# Tuning an antibody Fv against a RimP N-terminal domain

The target is a ribosome maturation factor RimP N-terminal domain-containing protein from Bacillota.

Target sequence: MEDKVKALVEDKIKDLGLFVSSVYYSTEEGVKSLNIELDSDDVIDVNKITTATKIINPIMDDNNLCDDIDVLDIHSKEKGDM

Starting Fv, numbered sequentially along each chain: VH: EVQLVESGGGLVQPGRSLRLSCTTSGFIFRYNFMSWFRQAPGKGLEWVGFILDKSNGATAEYAAFVKGRFTISRDDSRSIAYLQMTSLKPEDTAVYYCSRGGLSYTYEYYWGQGTLVTVSS VL: DILMTQTPLSLSVTPGQPASISCKSSQSLVFTEDYDDLYWYLQKPGQSPQLLIYEASNRASGVPERFSGSGSGTDFTLKIRRVEAEDVGVYYCMQELHYPYTFGQGTKVEIK

This is the structural model for those sequences.
Amino acid sequence: MEDKVKALVEDKIKDLGLFVSSVYYSTEEGVKSLNIELDSDDVIDVNKITTATKIINPIMDDNNLCDDIDVLDIHSKEKGDM
Amino acid sequence: EVQLVESGGGLVQPGRSLRLSCTTSGFIFRYNFMSWFRQAPGKGLEWVGFILDKSNGATAEYAAFVKGRFTISRDDSRSIAYLQMTSLKPEDTAVYYCSRGGLSYTYEYYWGQGTLVTVSS
Amino acid sequence: DILMTQTPLSLSVTPGQPASISCKSSQSLVFTEDYDDLYWYLQKPGQSPQLLIYEASNRASGVPERFSGSGSGTDFTLKIRRVEAEDVGVYYCMQELHYPYTFGQGTKVEIK
Repeated sequence: MEDKVKALVEDKIKDLGLFVSSVYYSTEEGVKSLNIELDSDDVIDVNKITTATKIINPIMDDNNLCDDIDVLDIHSKEKGDM
Repeated sequence: EVQLVESGGGLVQPGRSLRLSCTTSGFIFRYNFMSWFRQAPGKGLEWVGFILDKSNGATAEYAAFVKGRFTISRDDSRSIAYLQMTSLKPEDTAVYYCSRGGLSYTYEYYWGQGTLVTVSS
Repeated sequence: DILMTQTPLSLSVTPGQPASISCKSSQSLVFTEDYDDLYWYLQKPGQSPQLLIYEASNRASGVPERFSGSGSGTDFTLKIRRVEAEDVGVYYCMQELHYPYTFGQGTKVEIK
């Protein structure tokens, strides 16, 4: 899944300075999500996240990659390690 | 069925504070951005601000005319968004709406019915 | 900030006749692909706003086919092919390209 998402998505978001850091499934409280984690060499501001979401969502739908999940969760890589 | 219900509006004196609540159901709240809009009586729509979902840090952004006075927050365990308003002015008099923003799409498809805030002496 | 300018601000229409509303933005609303981050809302009397058109030209779910959006860049148009009594209200364009998100002043549509 991760390699498929990268192949479909990364060229479309690179002008935002973003790349796919990881793709994974999780289940919390019965909610199955597909998580797409985005990263950048620069700061990821709110506008980049909302724009990336608008780009990625139709790509995932058009390729039927959301059929077996409850949620597609697109978020920036957490940088609070410091 | 998606529902959003705003509450906490009322008559308040200038300089005072008020907290609005947006109680939601029918969708998985913790994965959604939430937006606040307002409309002064007889006037047009204005964006107040939004708050991102928890996985994006629950970061909020605001229109310039409320920045520093209004705070958007969320309680994901109760599926409630909040608008904390301080230093209220007569020009803040409006119907306030919450809206579901963008999980799969960032579009504001669903709006609550609004709650009226009147700021007057 | 992106300024949104609607014309006309008021429209009085005979039932069954077409209506057209213009929206101009101070900056291009095109994002990464050939999509425009322009939205049309209708607020019927006494109701909350309802989304009609997203991304300049796509009808939201349940919106009648008589509504259509067109335009690109900075110039956008909402058309109602045959105005009906239920179409009365105030129409707003809005951009979501960059916060602060901004609306046009609104166009009040009334039946003659």

Every structure and binding effect here is a computed prediction, and none has been measured.

1. VH Asn56Asp is worth a look, because it is predicted to impair binding severely. In the parent, meaning the best design so far, this CDR-H2 asparagine hydrogen-bonds to the backbone of target Ile74 and Ser76 and rests against target His75. The mutant has no reliable pose. Aspartate keeps the shape but trades a hydrogen-bond donor for a negative charge, which probably suits this target strand poorly.

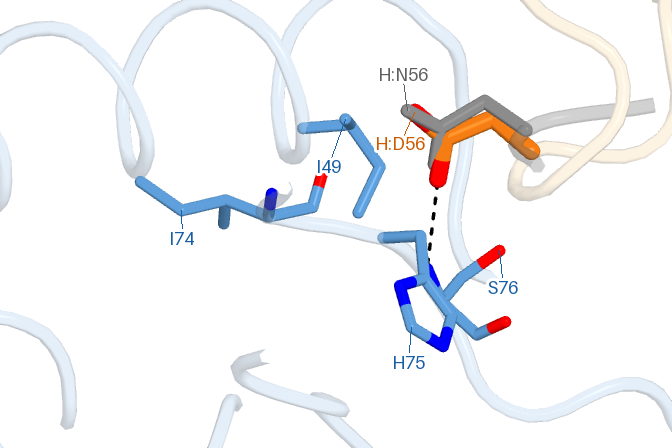
VH Asn56Asp beside target Ile49, Ile74, His75 and Ser76, with the old side chain in gray, the new one in orange and target residues in blue. The close-ups each come from a single predicted structure, whose polar contacts are dashed; only those that persist from model to model count as bonds in the text.

2. Variant VH Leu52Tyr is predicted to be strongly affinity-lowering. The parent's CDR-H2 leucine lies against Val46 on a target helix, whereas the mutant cannot be placed with confidence. A large, rigid ring may not fit there.

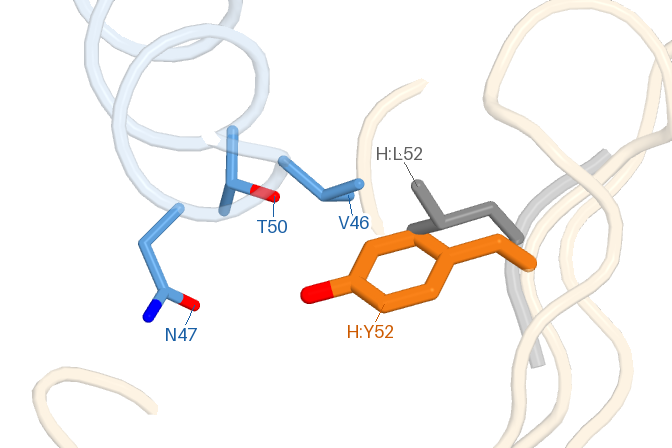
VH Leu52Tyr with target Val46, Asn47 and Thr50.

3. VH Phe50Ser: no real change in predicted binding. The CDR-H2 phenylalanine touches target Val46, while serine makes no lasting contact. Elsewhere, VH Arg30 gains a salt bridge to target Glu29, and VL His98 leaves target Asn47. The ring seems dispensable, but without a gain the parent stays.

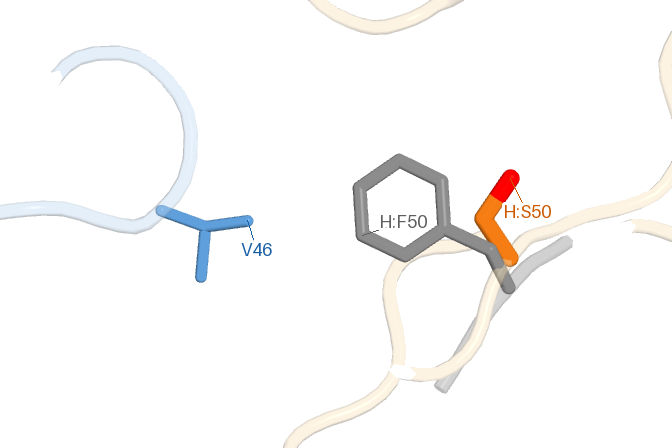
VH Phe50Ser with target Val46.

4. With VH Thr106Tyr/VL Thr32Trp, predicted affinity stays put. VH position 106, in CDR-H3, has no steady contact before or after. In CDR-L1, tryptophan keeps threonine's contact with target Ile55 and reaches target Lys12 and Ile59, while VH Leu103 picks up target Thr53. The wider contact brings no evident benefit.

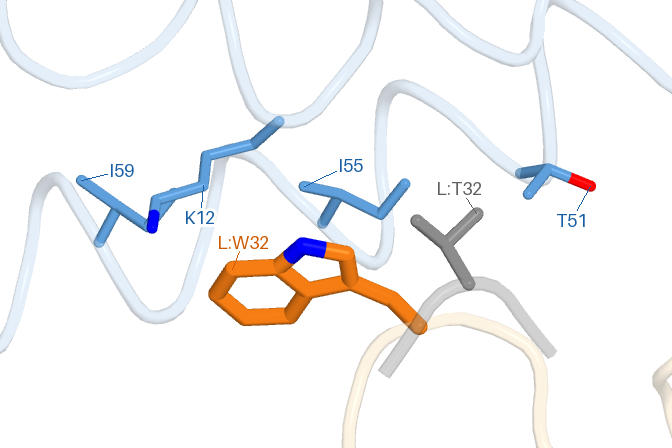
VL Thr32Trp with target Lys12, Thr51, Ile55 and Ile59.

5. VH Ile28Val/Leu52Phe merits a look, because it weakens modelled binding. Valine preserves the CDR-H1 contact with target Val31, and phenylalanine adds target Thr50 to Val46. VH Leu103 gains target Thr53, but VH Thr59 comes off target Val46. The replacements cannot be separated here, although the tyrosine result makes the ring at VH 52 the likelier culprit.

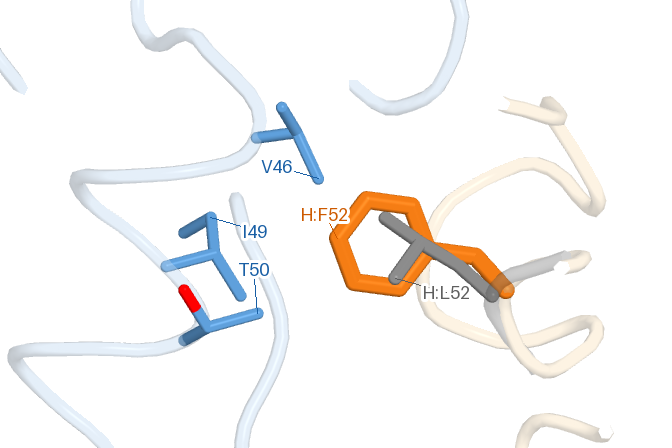
VH Leu52Phe with target Val46, Ile49 and Thr50.

6. Variant VH Arg30Lys/Asn56Tyr is computed to be sharply affinity-lowering. In the parent, the CDR-H1 arginine hydrogen-bonds to the backbone of target Glu28, and the asparagine holds the target strand. The mutant yields no trustworthy pose. Losing the asparagine's amide could be enough, though lysine's share is unknown.

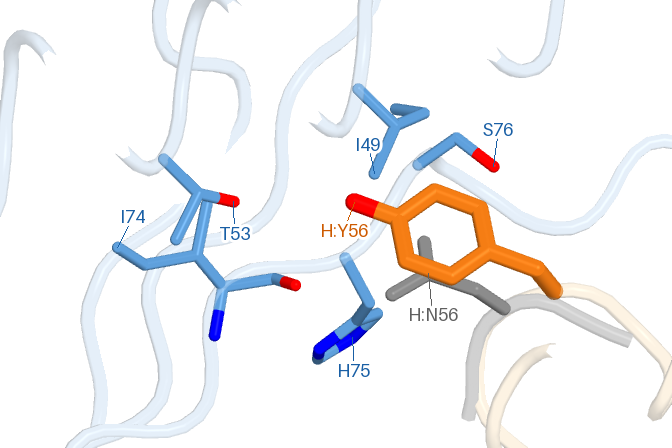
VH Asn56Tyr, overlaid on the parent's pose, with target Ile49, Thr53, Ile74, His75 and Ser76.

7. VH Leu52Gln: essentially the same predicted binding. Glutamine touches target Val46 as leucine does. VH Thr59 loses that valine, and VH Arg30 pairs with target Glu29. Since a polar, flexible residue is tolerated and both aromatic mutants fare worse, size and shape probably matter more here than hydrophobicity.

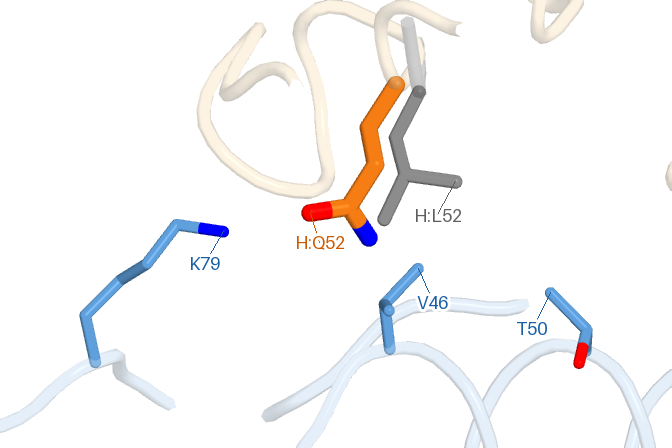
VH Leu52Gln with target Val46, Thr50 and Lys79.

8. With VH Asn56Thr, affinity is expected to fall steeply. No dependable pose remains to replace the parent's hold on target Ile74 and Ser76. Threonine is polar too, but its short, branched side chain presumably cannot reproduce the amide's hydrogen bonds.

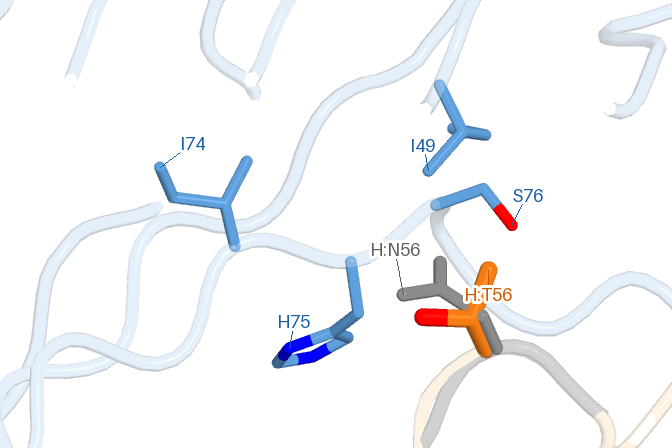
VH Asn56Thr, overlaid on the parent's pose, with target Ile49, Ile74, His75 and Ser76.

9. VL Leu97Ser is worth a look, because it doesn't move predicted binding. Both residues only graze target Asn47 from CDR-L3, although neighbouring VL His98 loses its contact with that asparagine. The leucine side chain appears to contribute little.

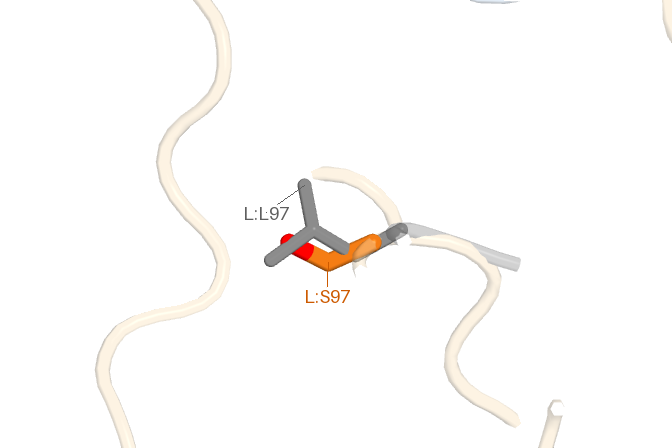
VL Leu97Ser, with no target residue near enough to draw.

10. Variant VH Ser104Ala is modelled as affinity-preserving. The CDR-H3 serine just brushes target Asn57, and alanine forms a hydrogen bond to it through its own backbone. That bond needs no particular side chain, and the serine hydroxyl seems expendable.

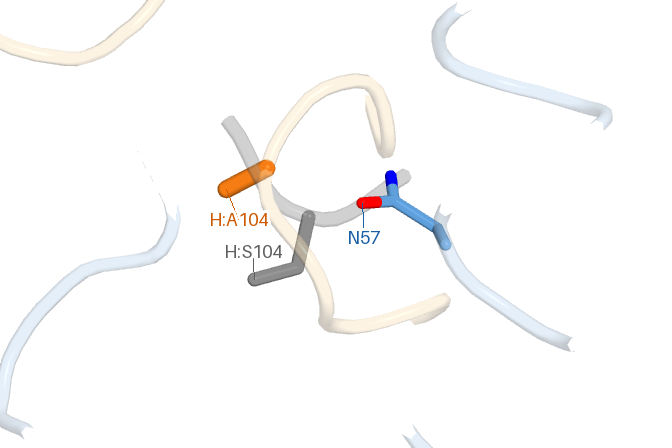
VH Ser104Ala with target Asn57.

11. VH Asn56Leu: a far worse binder, by prediction. Leucine is close to asparagine in size but cannot make its side-chain hydrogen bonds, and again no credible pose emerges. Together with aspartate, tyrosine and threonine, this suggests that the target strand needs the amide itself.

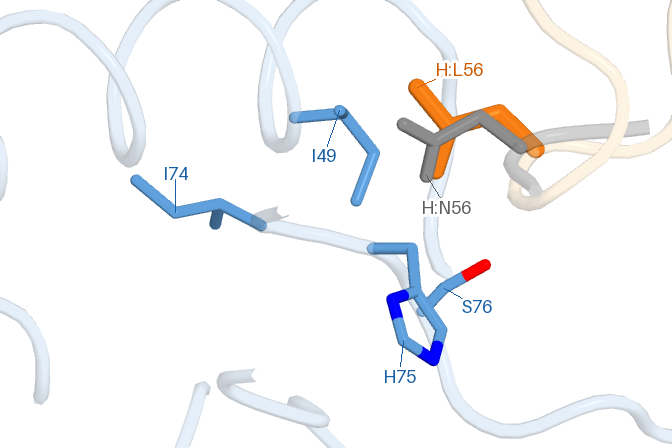
VH Asn56Leu, overlaid on the parent's pose, with target Ile49, Ile74, His75 and Ser76.

12. With VL Phe31Leu, affinity is expected to increase. The CDR-L1 phenylalanine sits against target Lys54 and Ile55. Leucine keeps both and adds target Thr51, perhaps because a smaller, more flexible side chain settles better against the helix. VH Arg30 also bridges to target Glu29, but it does so in neutral mutants too. This mutant becomes the parent.

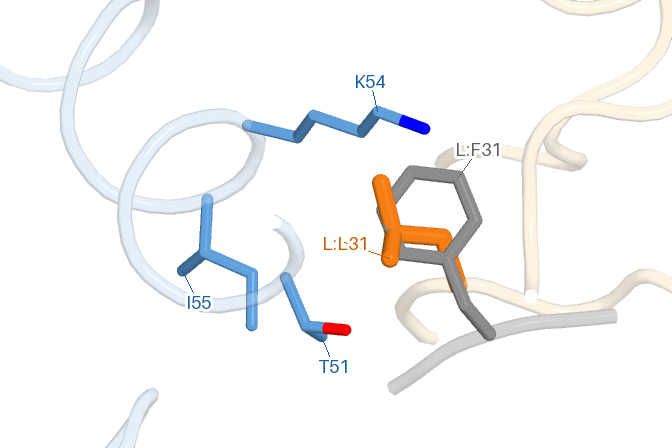
VL Phe31Leu with target Thr51, Lys54 and Ile55.

13. VL Leu97Trp/His98Glu merits a look, because it leaves computed binding about where it is. In the new parent, the leucine skims target Asn47, Thr51 and Lys54, while tryptophan skims only Thr51. Glutamate loosens histidine's contact with target Asn47, and the backbone of VL Tyr99 gains a hydrogen bond to that residue. This stretch of CDR-L3 looks permissive.

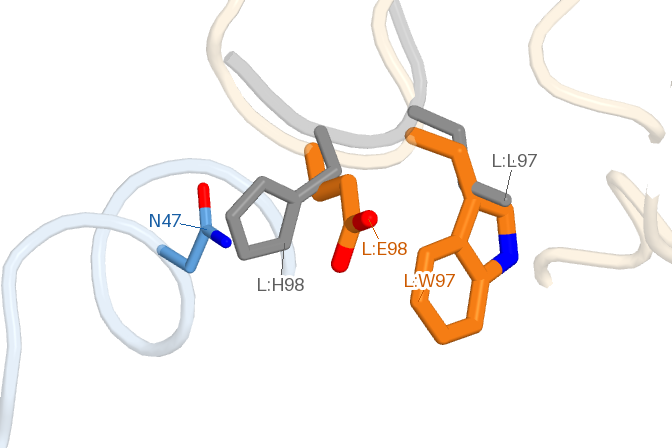
VL Leu97Trp/His98Glu with target Asn47.

14. Variant VH Phe50Asp/Leu52Phe is predicted to be affinity-lowering. Aspartate gives up the contact with target Val46, while the new phenylalanine retains leucine's. VH Thr59 also leaves target Val46, and VL His98 leaves target Asn47. A charge beside a hydrophobic patch could hurt, as could the ring at VH 52, and neither is tested alone.

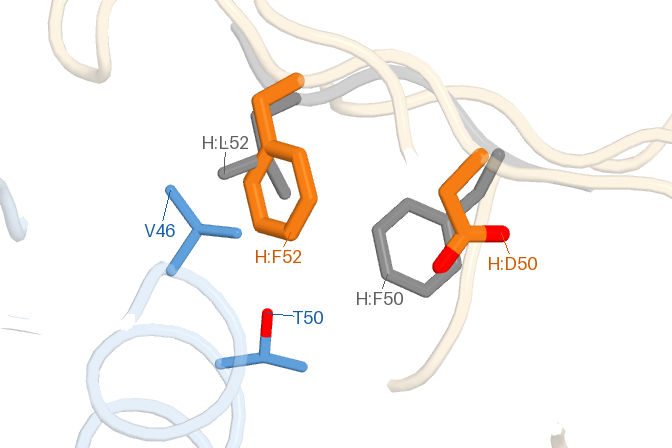
VH Phe50Asp/Leu52Phe with target Val46 and Thr50.

15. VH Tyr107Lys: no appreciable change in modelled binding. This CDR-H3 position exchanges a hydrogen bond to the backbone of target Lys54 for a salt bridge with target Asp61. Meanwhile, VH Tyr105 comes off target Asn57, and VL Glu96 loses its salt bridge to target Lys54. The gain and losses may cancel.

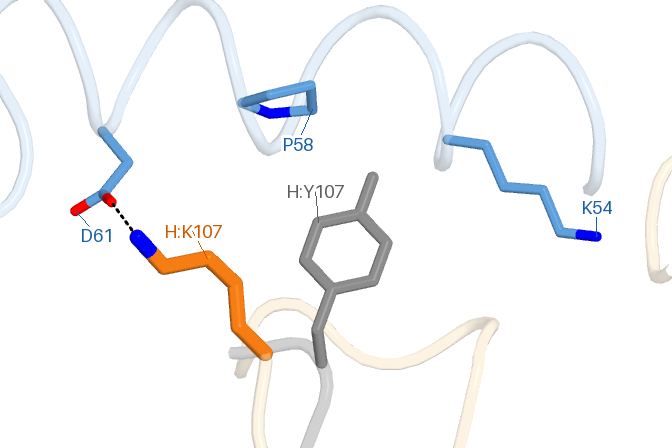
VH Tyr107Lys with target Lys54, Pro58 and Asp61.

16. With VH Asp53Lys, predicted affinity rises. The parent's CDR-H2 aspartate sits close to target Asp73, like charge against like, and lysine forms a salt bridge there instead. Turning repulsion into attraction is the likely explanation, even though VH Asn56 loses its bond to the backbone of target Ser76. This mutant is the new parent, carrying VL Phe31Leu with it.

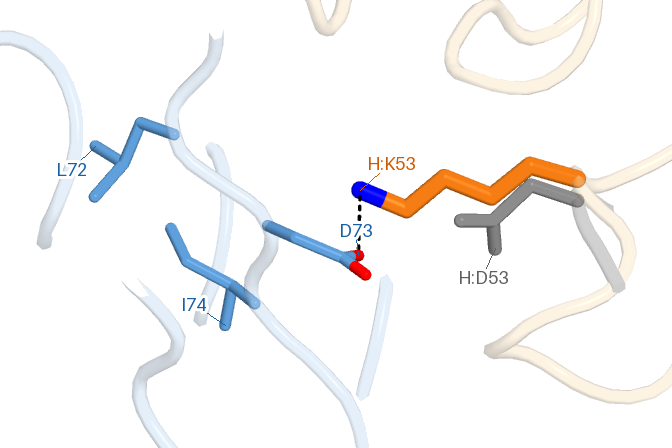
VH Asp53Lys with target Leu72, Asp73 and Ile74.

17. VH Gly57Arg/Leu103Glu is worth a look, because it is predicted to improve binding. Where the CDR-H2 glycine has no steady contact, arginine hydrogen-bonds to the backbone and side chain of target Ser76 and lies against target Glu78. In CDR-H3, leucine touches target Thr50 and Lys54 and bonds through its backbone to target Asn57, whereas glutamate keeps no stable contact. VH Asn56 regains target Ser76 and meets target Ile49, and VH Lys53 bonds to the backbone of target Ile74. Contacts with target Lys12, Pro58 and Cys66 disappear. A firmer hold on the strand may outweigh the losses, but neither replacement can be credited alone. Both are kept.

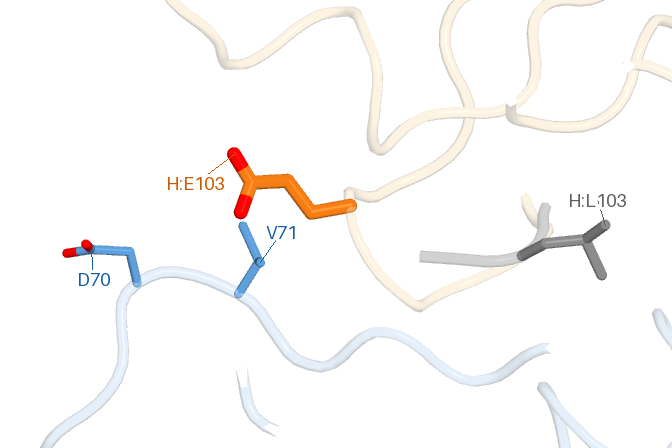
VH Leu103Glu with target Asp70 and Val71, the parent overlaid on the new pose.

The best design overall combines VH Asp53Lys/Gly57Arg/Leu103Glu with VL Phe31Leu. It has a confidently modelled interface and far better predicted binding than the starting Fv.

Final sequence: VH: EVQLVESGGGLVQPGRSLRLSCTTSGFIFRYNFMSWFRQAPGKGLEWVGFILKKSNRATAEYAAFVKGRFTISRDDSRSIAYLQMTSLKPEDTAVYYCSRGGESYTYEYYWGQGTLVTVSS VL: DILMTQTPLSLSVTPGQPASISCKSSQSLVLTEDYDDLYWYLQKPGQSPQLLIYEASNRASGVPERFSGSGSGTDFTLKIRRVEAEDVGVYYCMQELHYPYTFGQGTKVEIK

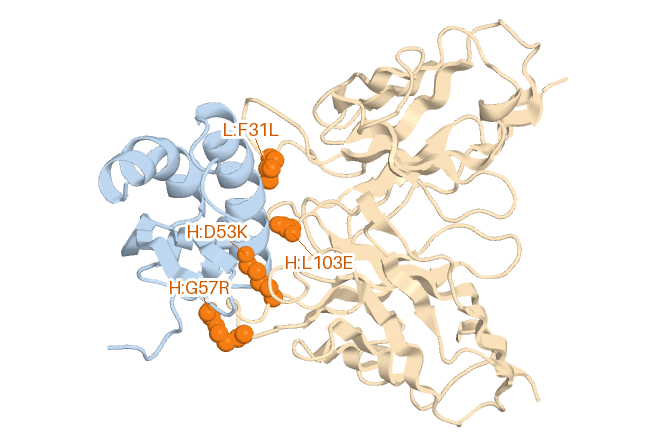
The whole final complex, with the target in pale blue, the Fv in pale orange and side chains that differ from the start as orange spheres.

So what does this target want? The predictions favor a CDR-H2 that grips the target strand from Asp73 to Ser76. That means asparagine at VH 56 for the backbone hydrogen bonds, and a positive lysine at VH 53 facing target Asp73, which VH Ser55 also bonds to. Arginine at VH 57 extends the grip toward target Glu78, though it is supported only in combination with VH Glu103.

On the helical face, the predictions favor leucine over phenylalanine at VL 31, beside target Lys54, which also pairs with VL Asp37. Next to target Val46, they favor a medium-sized, non-aromatic residue at VH 52, either leucine or glutamine. VH 50, 104 and 107 and VL 97 each tolerate a replacement without gaining from it.

The changes to avoid, on these predictions, are replacing VH Asn56, putting an aromatic ring at VH 52 and leaving an acidic side chain at VH 53. Added bulk or a new contact does not by itself promise better predicted binding.